The target is a small domain from a bacterial copper-translocating P-type ATPase, one of a family of pumps that move metal ions across membranes. The site spans two helices and the loops beside them, and the binder is a 126-residue nanobody (VHH).

Target sequence: MAEITLEIEGMSCQHCVMRVKKAIDGIDGVSSSEVSTGSARVIYDDSRTDRDAIERAVQDAGYKVQG

Starting nanobody: EVQLVESGGGVVQPGGSLRLSCAASGFTIRYYAMHWVRQAPGKGPEWVSSIRGLRGTTLYADSVKGRFTISRDNSKNTLYLQMNSLRPEDTALYYCARTYGSPDTPEEILSSIEYSSQGTLVTVSS

Folding the sequences together gives this model.
Amino acid sequence: MAEITLEIEGMSCQHCVMRVKKAIDGIDGVSSSEVSTGSARVIYDDSRTDRDAIERAVQDAGYKVQG
Amino acid sequence: EVQLVESGGGVVQPGGSLRLSCAASGFTIRYYAMHWVRQAPGKGPEWVSSIRGLRGTTLYADSVKGRFTISRDNSKNTLYLQMNSLRPEDTALYYCARTYGSPDTPEEILSSIEYSSQGTLVTVSS
Repeated sequence: MAEITLEIEGMSCQHCVMRVKKAIDGIDGVSSSEVSTGSARVIYDDSRTDRDAIERAVQDAGYKVQG
Repeated sequence: EVQLVESGGGVVQPGGSLRLSCAASGFTIRYYAMHWVRQAPGKGPEWVSSIRGLRGTTLYADSVKGRFTISRDNSKNTLYLQMNSLRPEDTALYYCARTYGSPDTPEEILSSIEYSSQGTLVTVSS
């Protein structure tokens, strides 16, 4: 298991947090996520997924990942 | 918008081969678990095969092992099912699917389908 924290722009409301959490939790290999305004902490299986996949899911949901 | 569009179905004699394609748009297929599912006339859906993970780990139902091959072309964002040594019992509507989360069993995969194609009919008869 690996762990990352993402800083996410534009995530300012409850609906934004829920949309980002749904996008992250839908990825094959994500074990859990903790999403709050401006950030997401993700625990995942690094043999199945990686940071790039998680960032892309956030971007596809309409939010920009900092960094 | 997520879309899955399949093609390649048809009528073939027992022992024949067909290759199904499933073009994906609105997401990158290599980041998700992707599946082929079939539904024979008068029966419920049956999981056939999956490809998942960054390395493309493949899984097959016992009924198709050694005869069917799932693959993907990440540059074309397309999923494939090569079906060889076809039998009359393979007659079904075949569709491709993306699941939500990380389902591990056929029952979990079938209950977790978030997006699927409309399906393409494969008929194996003389």

Numbering is sequential along each chain and follows no antibody scheme. On the target, one helix contributes K22, A23, D25 and G26, and the other D52, A53, R56, A57 and D60. The loops contribute I27 to G29 and S47 to D50. All structures and effects described here are computed predictions, assessed at the interface rather than measured. Every change is made to the nanobody, and each variant is compared with the working design, the best one so far.

## Variant 1: R52G and G53A

In CDR2, binder R52 forms a salt bridge with target D28 but lies near the like charge of target R48, while binder G53 grazes both. With R52G and G53A together, predicted affinity falls sharply. G52 and A53 make only marginal contact, although binder L54 gains packing against target R48. Losing the salt bridge without a polar replacement may be responsible, as may the added methyl group at 53; the pair does not separate them.

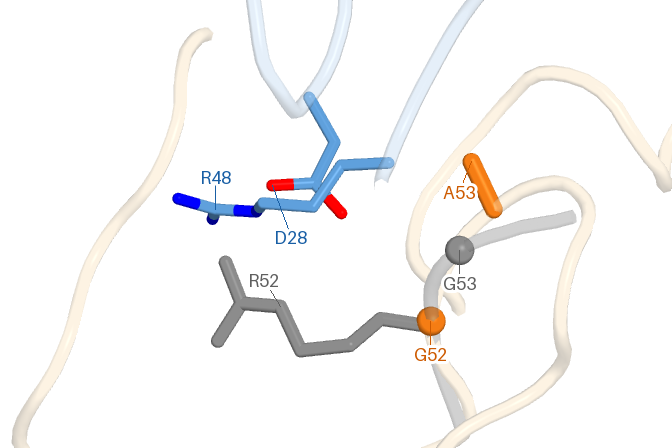
R52G and G53A beside target D28 and R48, with old side chains in gray, new ones in orange and target residues in blue. Here and below, any dashes link polar atoms that lie close in one sampled model; a bond that most other predictions lack is treated as absent in the text.

## Variant 2: Y32I

Y32I replaces a CDR1 tyrosine that lightly touches target G26, D28 and A57. Predicted affinity is much lower. The nanobody can no longer be placed reliably on the target, which suggests that the tyrosine matters more than its sparse contacts imply, perhaps by supporting the shape of the loop.

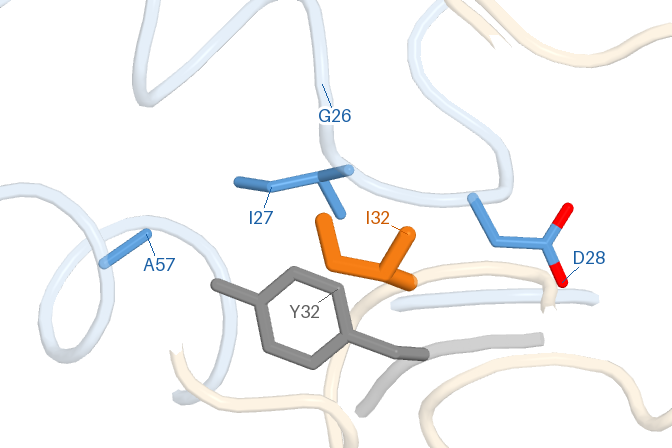
Y32I with target G26, I27, D28 and A57.

## Variant 3: G53R

Binder G53, in slight contact with target D28 and R48, becomes arginine. The change is computed to be strongly unfavorable, and no dependable binding pose emerges. A long, positive side chain probably fits poorly so close to target R48, and the loop may also need the backbone freedom of glycine.

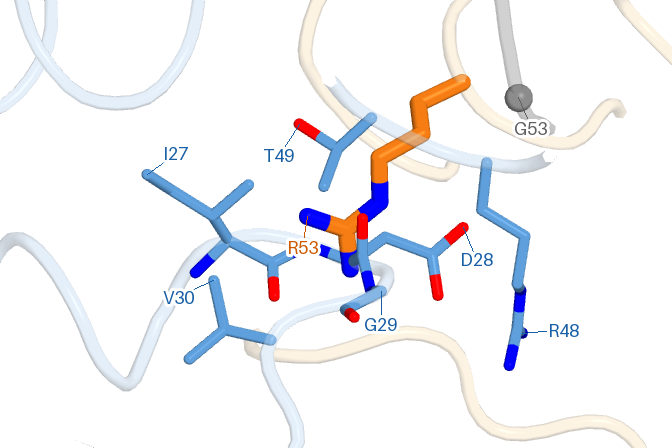
G53R laid onto the working design's pose, with target I27 to V30, R48 and T49.

## Variant 4: R52I and L54A

R52I removes the salt bridge to target D28. L54A shortens a leucine that rests against target T49 and D50 and shares a backbone hydrogen bond with target R48. Predicted affinity falls steeply. The resulting pose is too uncertain to assign contacts. Loss of polarity at 52 and reduced packing at 54 are both plausible causes.

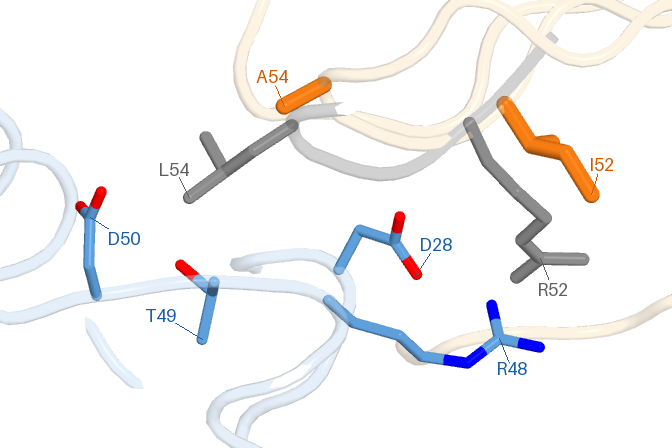
R52I and L54A with target D28, R48, T49 and D50.

## Variant 5: S102K

In CDR3, binder S102 hydrogen bonds to the backbone of target G29. With S102K, predicted affinity is far lower. The lysine lies against target V30 and S31 without making that bond, and binder Y100 loses its packing on target D25. A short hydroxyl side chain seems to suit this loop better than a long, charged one.

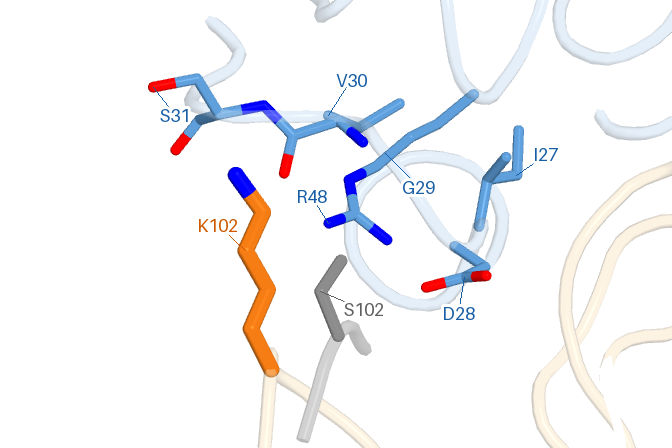
S102K with target I27 to S31 and R48.

## Variant 6: Y100Q and S102R

Y100Q replaces a ring that lies across target K22, D25 and G26, and S102R replaces the serine bonded to target G29. The pair is computed to be unfavorable. Q100 only brushes the helix, while R102 packs against target G29 and R48, bringing two positive charges together. Binder A33 also loses its packing on target D28. Repulsion and lost packing may both contribute.

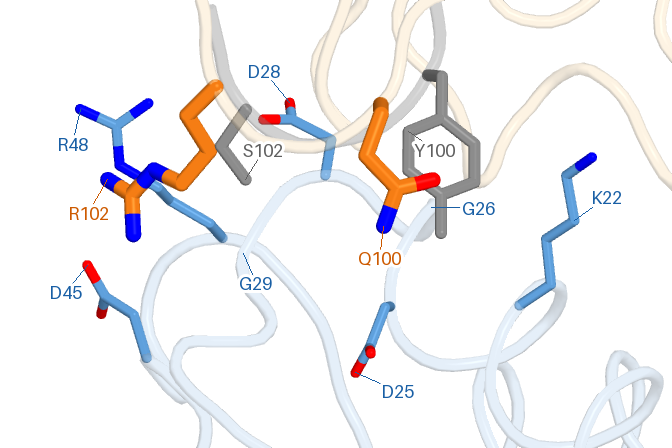
Y100Q and S102R with target residues including K22, D25, G26, G29 and R48.

## Variant 7: R52N

R52N exchanges the arginine that pairs with target D28, close to target R48, for a short, neutral amide. Predicted affinity rises, and this variant becomes the working design. N52 scarcely contacts target D28, and packing is lost between binder A33 and target D28 and between binder Y100 and target D25.

Relief of repulsion from target R48 cannot be the whole explanation, since the glycine and isoleucine variants also removed the charge. Asparagine may additionally let CDR1 settle differently: in this design, binder T28, Y31 and Y32 all hydrogen bond to the target.

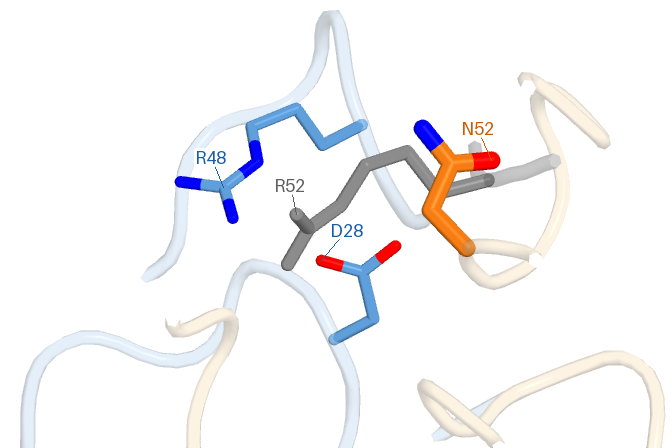
R52N with target D28 and R48.

## Variant 8: Y32L

Binder Y32 now hydrogen bonds to the backbone of target A23 and packs against target G26 and I27. Y32L makes predicted affinity much lower, leaving no reliable pose. Leucine, like isoleucine earlier, lacks both the ring and the hydroxyl, so hydrophobic bulk alone appears insufficient here.

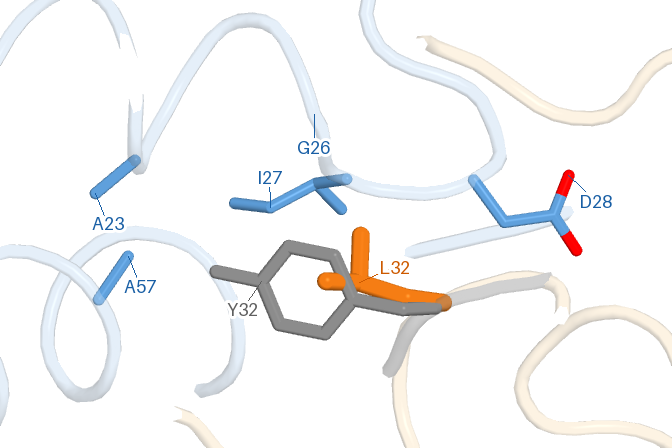
Y32L laid onto the working design's pose, with target A23, G26, I27, D28 and A57.

## Variant 9: R55E

R55E reverses the charge of a CDR2 arginine that sits near target R48. Predicted affinity is essentially unchanged, and the working design keeps R55. The glutamate finds no consistent partner on the target, which may be why removing the like-charge pairing brings no clear benefit.

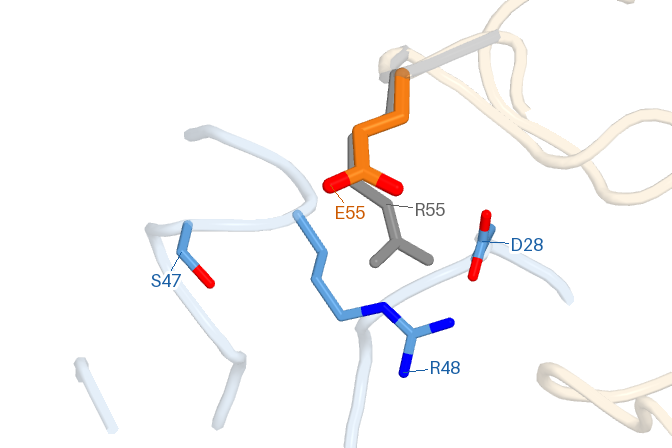
R55E with target D28, S47 and R48.

## Variant 10: T28V

Binder T28 in CDR1 rests on target R56 and hydrogen bonds to target D60 through both backbone and side chain. T28V is computed to be highly unfavorable, and the placement of the nanobody becomes uncertain. Valine has nearly the shape of threonine, with a methyl in place of the hydroxyl, so the lost side-chain bond to D60 is the likely cause.

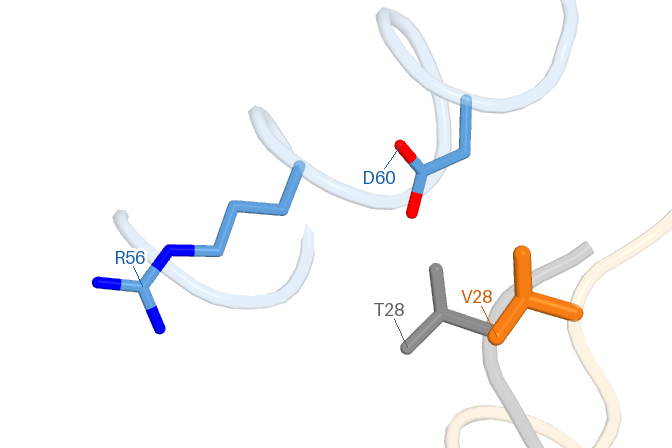
T28V with target R56 and D60.

## Variant 11: Y31E

Y31E replaces a tyrosine that packs against target A53 and R56 and forms a backbone-to-backbone hydrogen bond with target D28. Predicted affinity falls by a wide margin, with no trustworthy pose. Although glutamate could in principle pair with target R56, it probably cannot replace the ring's flat surface, and it may be repelled by target D50 and D52.

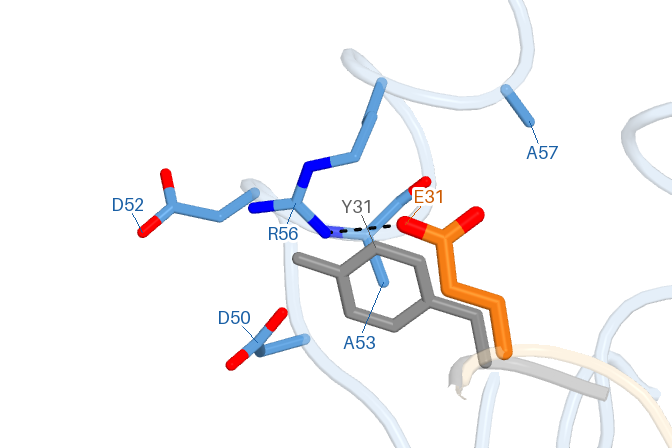
Y31E with target D50, D52, A53, R56 and A57.

## Variant 12: N52I

Binder N52, which only grazes target D28, becomes isoleucine. Predicted affinity is far lower. I52 packs against target D28, and further packing appears from binder L54 to target D50 and from binder Y100 to target D25 and G26. However, binder T28, Y31 and Y32 lose hydrogen bonds to target D60, D28 and A23, respectively. The branched, nonpolar side chain seems to shift the nanobody, trading the CDR1 bonds for less useful packing.

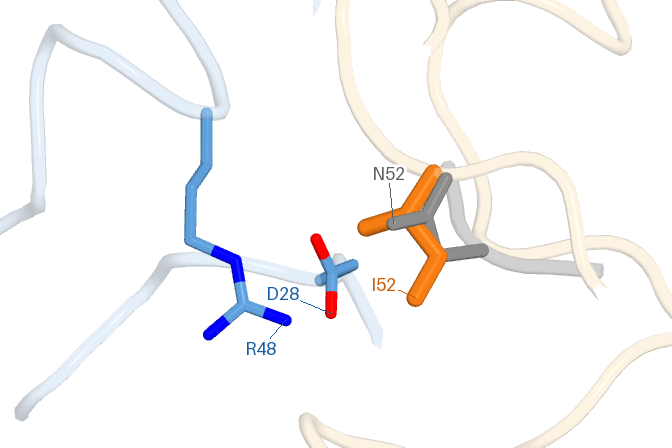
N52I with target D28 and R48.

## Variant 13: A33Y

A33Y enlarges a CDR1 alanine that makes slight contact with target D28. Predicted affinity falls. The tyrosine touches D28 just as lightly, so the contacts do not explain the result.

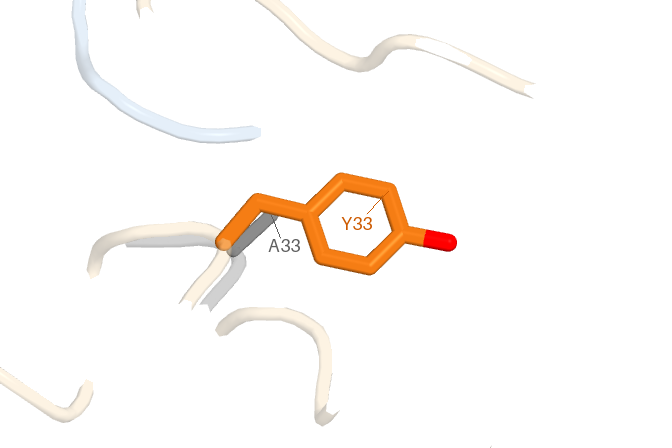
A33Y, with no target residue close enough to be drawn.

## Variant 14: L54Q

Binder L54 packs against target T49 in the working design. L54Q is computed to be roughly neutral, so leucine stays. The glutamine skims target D28, R48, T49, D50 and A53, and binder Y100 regains packing on target D25. Position 54 apparently tolerates a polar side chain of similar size.

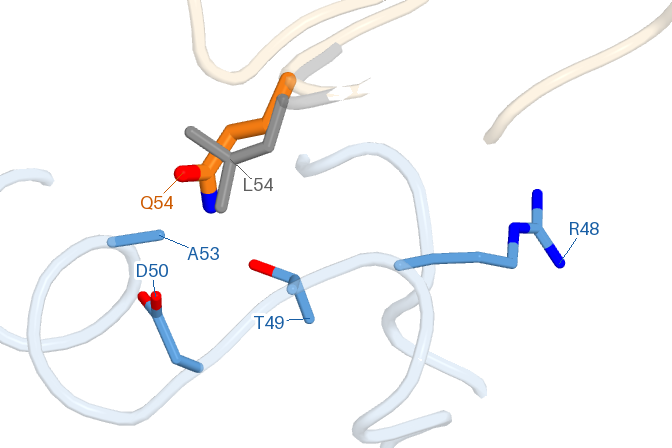
L54Q with target R48, T49, D50 and A53.

## Variant 15: G101K

G101K adds a side chain to a CDR3 glycine that lies loosely along target D25 to D28. Predicted affinity is higher, and the change is carried forward. K101 makes only faint contact with target D25 and G26 and forms no salt bridge, so direct contacts do not account for the gain. Longer-range attraction to the nearby aspartates is one possibility.

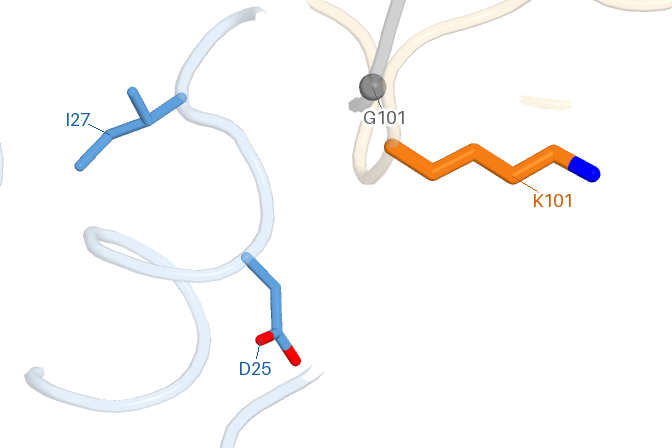
G101K with target D25 and I27.

## Variant 16: Y100H and S112G

Y100H alters a tyrosine that by now only brushes target D25 and G26, and S112G alters a CDR3 serine with no persistent target contact. The pair is computed to be favorable, and both changes enter the working design. H100 touches the same residues just as lightly, and G112 remains off the interface. The contacts leave the gain unexplained, and neither change can be credited alone.

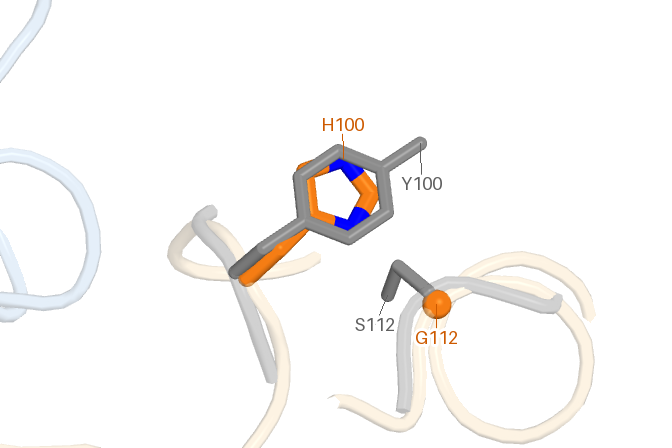
Y100H and S112G, with no target residue close enough to be drawn.

## Final design and target preferences

The best design is variant 16, which carries R52N, Y100H, G101K and S112G. Its predicted affinity is much higher than that of the starting nanobody, and its interface is modelled with confidence.

Final sequence: EVQLVESGGGVVQPGGSLRLSCAASGFTIRYYAMHWVRQAPGKGPEWVSSINGLRGTTLYADSVKGRFTISRDNSKNTLYLQMNSLRPEDTALYYCARTHKSPDTPEEILSGIEYSSQGTLVTVSS

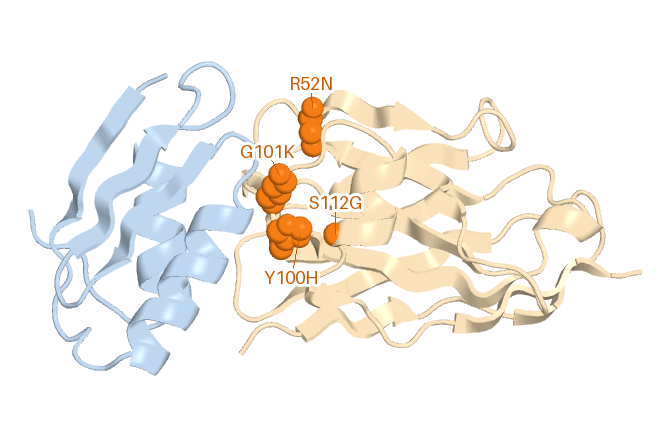
The final complex, with the target in pale blue, the binder in pale orange and side chains that differ from the start as orange spheres.

The predictions favor an interface anchored by CDR1 across both target helices. Binder position 28 calls for a small hydroxyl side chain to bond with target D60. Tyrosine is preferred at 31, where it covers target A53 and R56 while its backbone bonds to target D28. It is also preferred at 32, where it reaches the backbone of target A23 and packs against G26 and I27.

Around target D28 and R48, the predictions favor small or short polar binder residues: asparagine at 52, glycine at 53 and serine at 102. In the final model, the G53 backbone bonds to target D28, and S102 bonds to both D28 and R48. Binder L54 rests on target T49 and binder R55 forms a salt bridge with target D28, although earlier designs tolerate glutamine and glutamate there, respectively. Lysine is favored at 101, and histidine at 100 is supported only together with glycine at 112.

The predictions argue against aliphatic replacements at binder positions 28, 32 and 52, an acidic residue at 31, a large ring at 33, and long, positive side chains at 53 or 102. Above all, they favor preserving the CDR1 hydrogen bonds over gaining extra packing elsewhere.